Client: The target is a YCII-related domain-containing protein from Alphaproteobacteria: MTRWAVVFEDTPGMLVHRRKFGGEHIAYLEKNSDKILVGGGLRPVPDAPFVGGLWIVEAETYDEVVQLVLEDPYFCPDHRRFKIFFWGKAIDKEVTI

The starting nanobody, numbered sequentially along its chain, is: QVQLQESGGGLVQPGGSLRLSCAASGRISDSPFNSWFRQAPGKEREFVAVAYFEDGKAFYADSVQGRFTVSRDDAKNTVYLQMNSLKPEDTAVYYCAILQLPIGGESTMYWGQGTQVTVSS

Co-folded model of the target and the binder:
């Protein structure tokens, strides 16, 4: 099983989309929590508006990762761009986030 | 640059079928995904289907699963969306799109102009 990082970069226009679809997005993350192992928003400082997001994904193929991004209620190509990388945990220590 | 042109939209009765076409021209980089989205009046554009050219595997939104099928003609550089068992809820402007996303690269989305599909009696 392969692990991936998805890094989202948003424009300010994404904030409107986040407010509109926030509940559906959270439900989507819960539904897919067996694959989207960790998902969260990015801020430049703790109280600032979100500027993006980060997922750690476990999926067999790149296509599965792309599918997860495209089906996300937050998918918004006018205001959200993304990159997908192979990702590896550097040490064996178990973590709970 | 990638240019996309949809065709095949129109008016159809509930239960009917339509086939949309998306002709692509221009340079396509590595890892292209062909996709279909739709936008009903007053709603946001929503995902319909995506296919990866290299392995032909396709994924569909739950609302269209089993009714819609993506296919392609490599010689014509054309992707199709076969829409069967159409419902009034499928009424929308349908867009084809190409997502170019090499691993480690930034996502780039190219959109067609859209084609209207209207399902009504």
């Amino acid at each position: 099983m392969t692990r991936w990082a998805v890094v989202f970069e948003d424009t300010p226009g994404m904030l409107v989309h986040r407010r509109k679809f926030g509940g559906e997005h959270i439900a989507y993350l819960e539904k897919n929590s067996d694959k989207i192992l960790v998902g969260g928003g990015l801020r430049p400082v703790p109280d600032a508006p979100f500027v993006g997001g980060l997922w750690i994904v476990e999926a067999e193929t790149y296509d599965e990762v792309v599918q997860l991004v495209l089906e996300d209620p937050y998918f918004c190509p006018d205001h959200r761009r993304f990159k997908i990388f192979f990702w590896g945990k550097a040490i064996d220590k178990e973590v709970t986030i | 640059q990638v240019q996309l042109q949809e065709s095949g939209g129109g008016l159809v009765q509930p239960g009917g079928s339509l086939r949309l076409s998306c002709a692509a021209s221009g340079r396509i980089s590595d890892s292209p995904f062909n996709s279909w989205f739709r936008q009903a009046p007053g709603k946001e554009r929503e995902f319909v289907a995506v296919a990866y050219f290299e392995d032909g595997k396709a994924f569909y939104a739950d609302s269209v699963q089993g009714r819609f099928t993506v296919s392609r003609d490599d010689a014509k550089n054309t992707v199709y969306l076969q829409m069967n068992s159409l419902k009034p809820e499928d009424t929308a402007v349908y867009y084809c799109a190409i997502l170019q996303l090499p691993i480690g690269g930034e996502s780039t989305m190219y959109w067609g102009q859209g084609t209207q599909v209207t399902v009504s009696s």

Consultant: All structures and binding effects discussed here are computed, not measured.

Client: The first round is S107T in CDR3. The serine lies against target F82 and hydrogen-bonds to its backbone.

Consultant: That is predicted to be very harmful. No reliable pose emerges, so the cause is uncertain, but a branched side chain may sit poorly beside this backbone pairing.

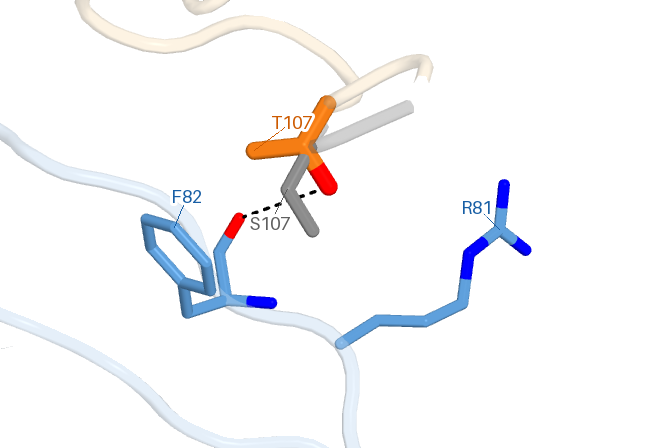
S107T near target R81 and F82, with the old side chain gray, the new one orange and target residues blue. The close-ups each come from a single predicted structure, whose polar contacts are dashed; some don't hold up in repeat predictions, and the text doesn't count them.

Client: What about F53R in CDR2, where the phenylalanine has no consistent contact?

Consultant: The modelled interface improves greatly. R53 forms a salt bridge with target D63, and the pose shifts, moving binder F33 from target Y62 to L70. Pairing with that acidic helix residue probably explains the gain. This becomes the template, the design that further swaps build on.

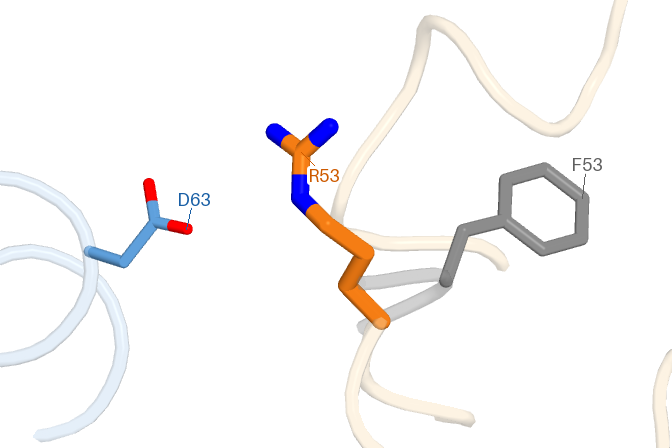
F53R near target D63, with the old binder laid onto the new pose.

Client: Next are F33Q and E106T. In CDR1, F33 rests on target D63, V66 and L70. In CDR3, E106 lies against target R81 and K83, near the like-charged E9.

Consultant: The pair is predicted to be harmless, with no real gain, so the template stays. Q33 keeps only L70, while T106 retains R81 and K83 without the acidic neighbour clash. Lost packing and relieved repulsion may cancel.

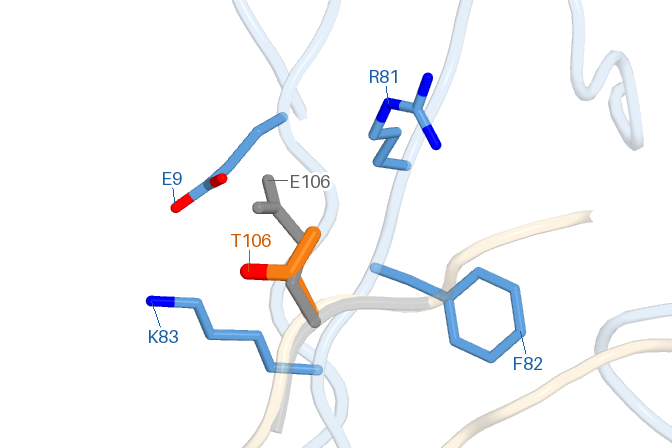
E106T with target E9, R81, F82 and K83.

Client: And E54S? This CDR2 glutamate only grazes target Q67.

Consultant: It comes out behind in the prediction. The serine brushes target D63 and Q67, and such faint contacts don't explain the loss.

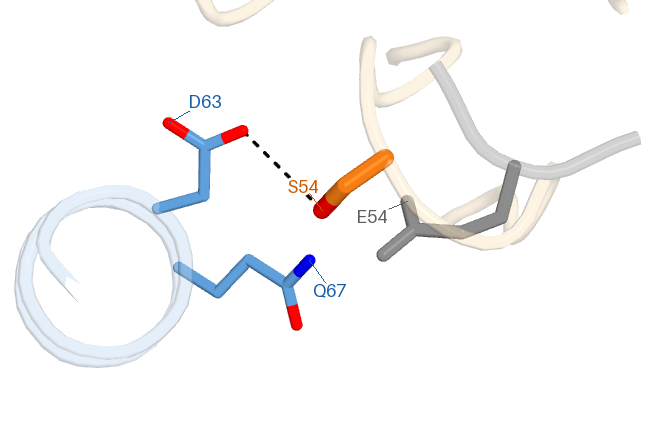
E54S beside target D63 and Q67.

Client: How about I103P with G105E, both in CDR3? I103 leans on target Y62 and F86, while G105 skims F82, K83 and I84.

Consultant: Together they are predicted to be helpful, and both enter the template. P103 keeps Y62 but leaves F86, and E105 makes little contact. Proline may steady the loop, or glutamate may suit the nearby target K83, but neither can be credited alone.

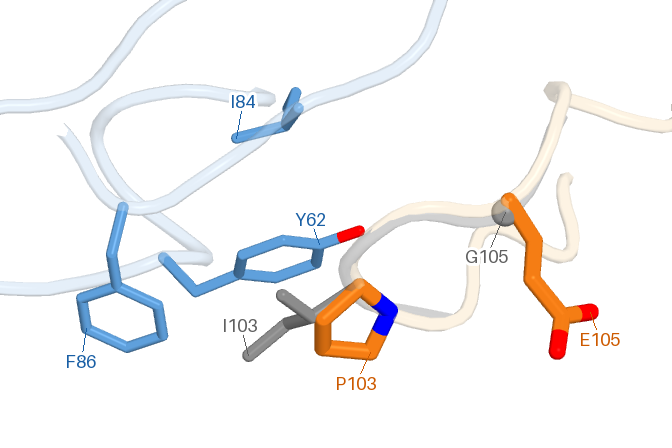
I103P and G105E with target Y62, I84 and F86.

Client: Now P32Y and E54I. P32 in CDR1 just reaches target D63, and E54 now hydrogen-bonds to target Q67.

Consultant: The modelled interface deteriorates. Neither new residue finds a lasting contact. Losing the Q67 bond may contribute, since isoleucine's side chain cannot hydrogen-bond.

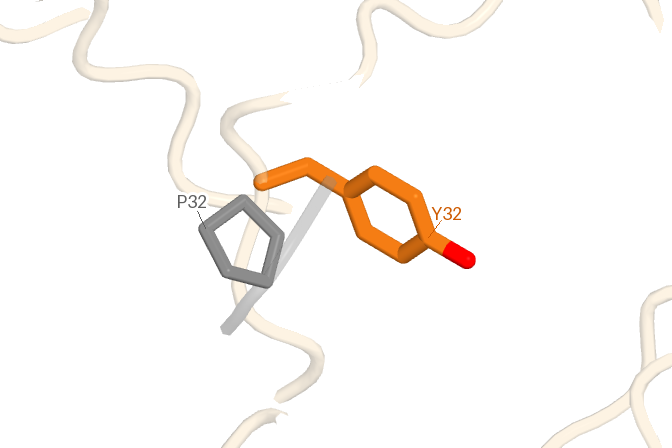
P32Y, with the old binder laid onto the new pose and no target residue close enough to draw.

Client: What of L101M with S107Y? L101 in CDR3 nestles against target Y62, F82 and I84, with a backbone hydrogen bond to Y62. S107 still bonds to the target's F82 backbone.

Consultant: This pair falls far behind in the prediction. M101 keeps only its packing with Y62. Y107 lies on R81 and F82, but the hydrogen bonds at both positions vanish. The bulky ring may push the loop off the target strand.

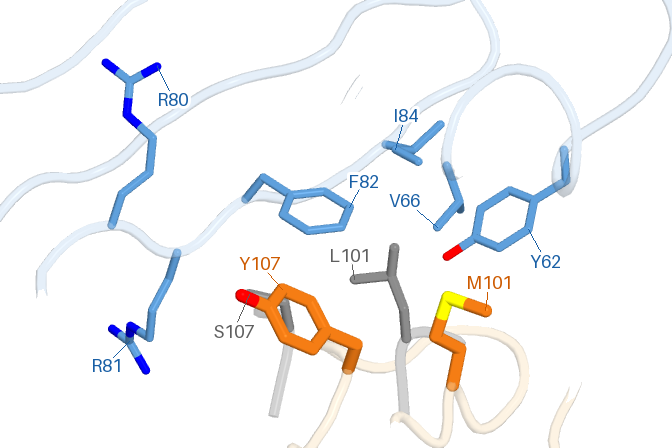
L101M and S107Y with target Y62, V66, R80, R81, F82 and I84.

Client: Consider Y52N and P103V. Y52 in CDR2 rests against target Q67 and hydrogen-bonds to E71, while P103 touches target Y62.

Consultant: The modelled interface deteriorates sharply. V103 adds contact with F86, but N52 bonds to D63 instead of E71. Binder R53 loses its D63 salt bridge, and binder K57 its bond to target Q67. A disrupted CDR2 network is a plausible cause.

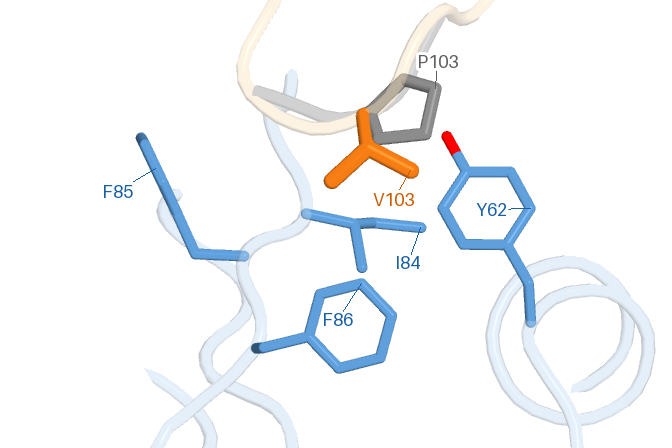
P103V with target Y62, I84, F85 and F86.

Client: And Y52F with E105F? Y52 has those same partners, and E105 only brushes target F82 and K83.

Consultant: They are predicted to be very harmful, leaving no dependable pose. Phenylalanine lacks the hydroxyl that bonds to E71, which could matter, though this round cannot separate the swaps.

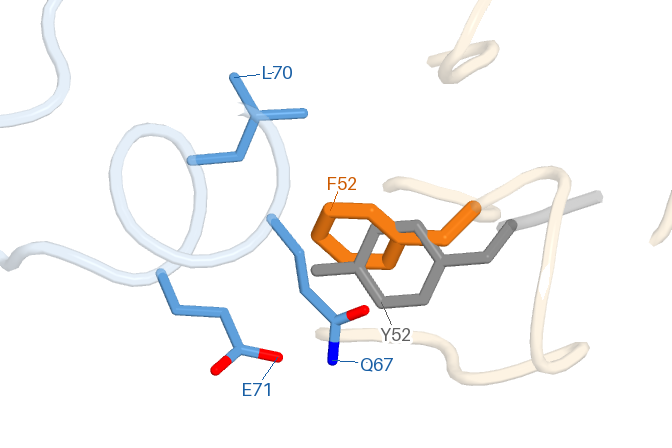
Y52F with target Q67, L70 and E71.

Client: Then E106Q with S107T? E106 sits by target E9 and K83 and now forms a salt bridge with R81. S107 pairs with target F82.

Consultant: The design comes out far behind in the prediction. Q106 loses both the bridge and the repulsion, while T107 keeps the serine's contacts. Threonine's earlier showing makes it the suspect, although the contacts don't reveal why.

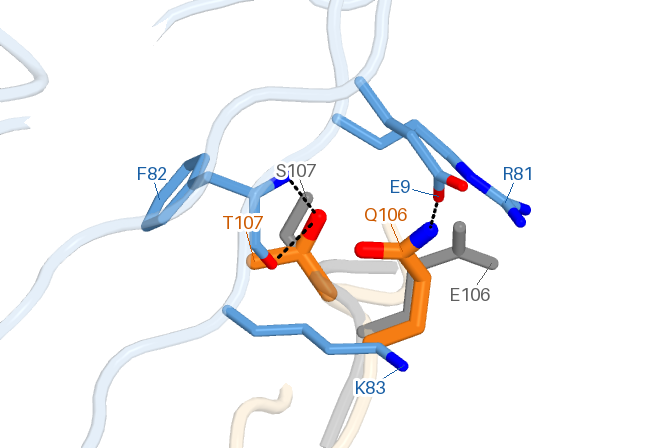
E106Q and S107T with target E9, R81, F82 and K83.

Client: How do E105R and E106T fare? E105 skims target F82 and K83, and E106 bridges to target R81 near E9.

Consultant: The combination is predicted to be harmful. R105 remains peripheral, and T106 keeps its packing but not the bridge. Adding positive charge while removing both acids may be unfavorable beside the basic R81 and K83.

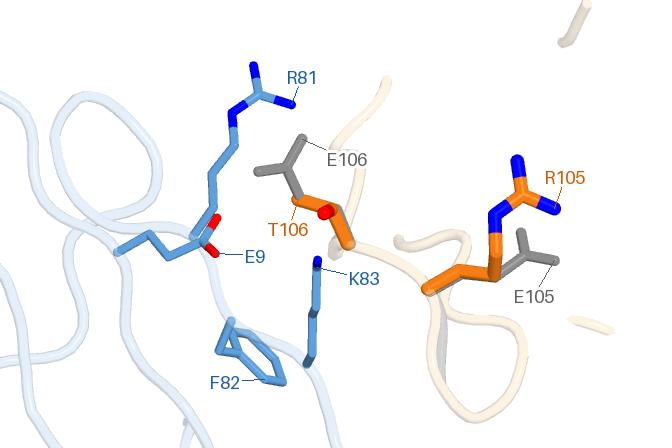
E105R and E106T with target E9, R81, F82 and K83.

Client: What about L101A with E106T? L101 contacts target Y62, F82 and I84, and E106 still lies by target E9, R81 and K83.

Consultant: The modelled interface improves, and the template takes both swaps. A101 keeps the backbone bond to Y62 and contact with F82. T106 retains R81 and K83, shedding both the bridge and the E9 repulsion. Binder L99 gains target L70 and F82, and binder M109 gains target F75. The smaller residues may let the loop settle closer, though their shares are unknown.

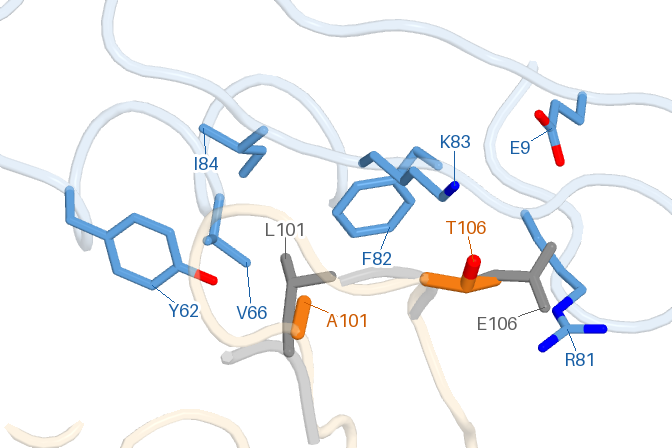
L101A and E106T with target E9, Y62, V66, R81, F82, K83 and I84.

Client: Next is Y52E, replacing the tyrosine that touches target Q67 and bonds to E71.

Consultant: It comes out behind in the prediction. E52 still reaches Q67, but a hydrogen bond to E71 gives way to neighbouring negative charges, which probably repel.

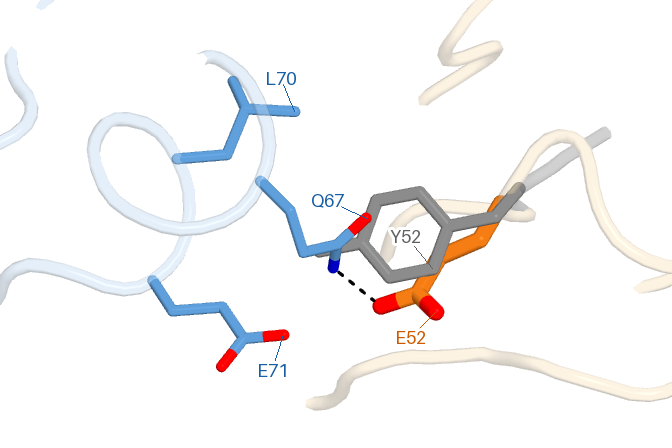
Y52E with target Q67, L70 and E71.

Client: And E105F alone, where the glutamate hardly meets target F82 and K83?

Consultant: That is predicted to be harmless, and the template is unchanged. The ring makes equally little contact, so the acid seems dispensable here. This points toward Y52F as the trouble in their earlier pairing, although the template differed.

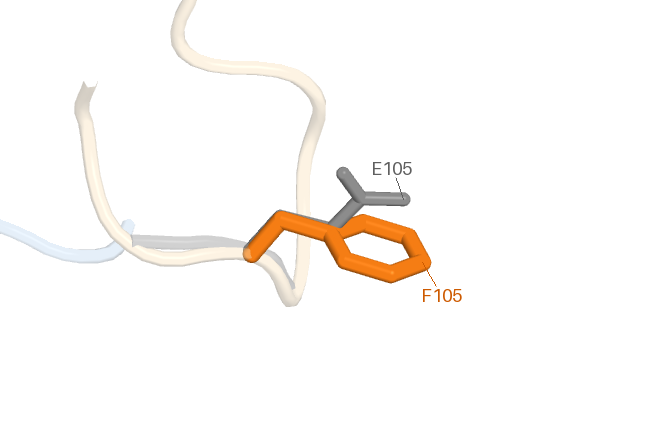
E105F, with no target residue close enough to draw.

Client: What happens with Y52K and L99I? Y52 engages target Q67 and E71, and L99 in CDR3 sits on target L70 and F82.

Consultant: The modelled interface deteriorates badly. K52 finds no stable partner, despite E71's opposite charge. I99 loses F82, and binder R53 loses its bridge to target D63. Either change of shape could be responsible.

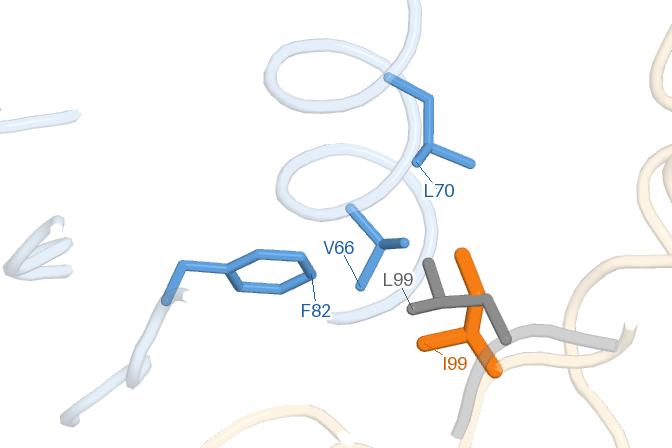
L99I with target V66, L70 and F82.

Client: How about G104L with S107P? These CDR3 residues form backbone hydrogen bonds with target I84 and F82, respectively.

Consultant: They are predicted to be very harmful. L104 merely grazes I84, and P107 touches F82 and K83 without hydrogen bonds. Proline has no backbone NH to donate, and leucine may not adopt glycine's conformation, so the strand pairing probably unravels.

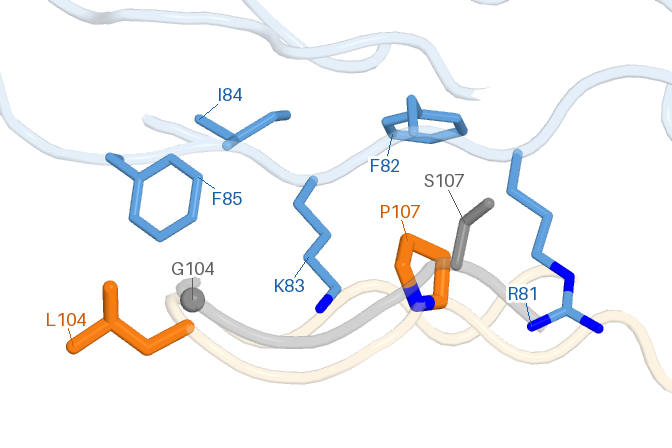
G104L and S107P along target R81 through F85.

Client: And F33L, at the ring covering target D63, V66 and L70?

Consultant: It lands far behind in the prediction. Leucine keeps only V66, and framework E44 loses its hydrogen bond to target H79. Reduced coverage may contribute, but glutamine also lost packing and was tolerated alongside E106T, so that explanation is incomplete.

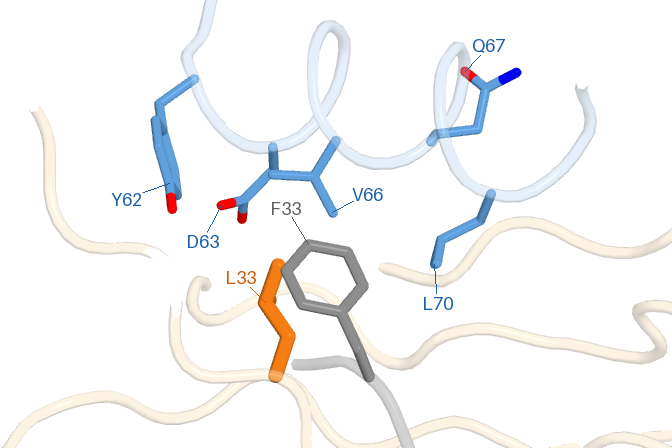
F33L with target Y62, D63, V66, Q67 and L70.

Client: Which design is best overall?

Consultant: The template carrying F53R, L101A, I103P, G105E and E106T. It comes out far ahead of the start in the prediction, with a confidently modelled interface: QVQLQESGGGLVQPGGSLRLSCAASGRISDSPFNSWFRQAPGKEREFVAVAYREDGKAFYADSVQGRFTVSRDDAKNTVYLQMNSLKPEDTAVYYCAILQAPPGETSTMYWGQGTQVTVSS

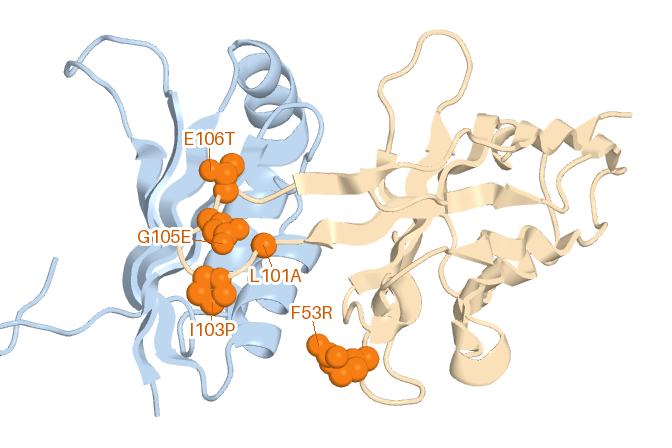
The final complex, with the target pale blue, the binder pale orange and side chains that differ from the start as orange spheres.

Client: What does this target want from a binder?

Consultant: Along the target helix, the predictions favor arginine at binder position 53 for D63, tyrosine at 52 for Q67 and E71, and phenylalanine at 33 over V66 and L70. Glutamate at 54 fares better than serine.

Along the target strand, they favor G104 and S107 pairing with the backbones of I84 and F82, with L99 packed against L70 and F82. Compact residues suit the rest of CDR3: A101, P103 and T106, though each arrived with a partner swap. Binder F37, M109 and W111 cover target F75 and P77, but were never varied.

Position 105 accepts glutamate or phenylalanine, while arginine there is suspect. The predictions argue against replacing Y52, putting leucine at 33, or placing branched, bulky or proline residues where the binder pairs with the target's backbone.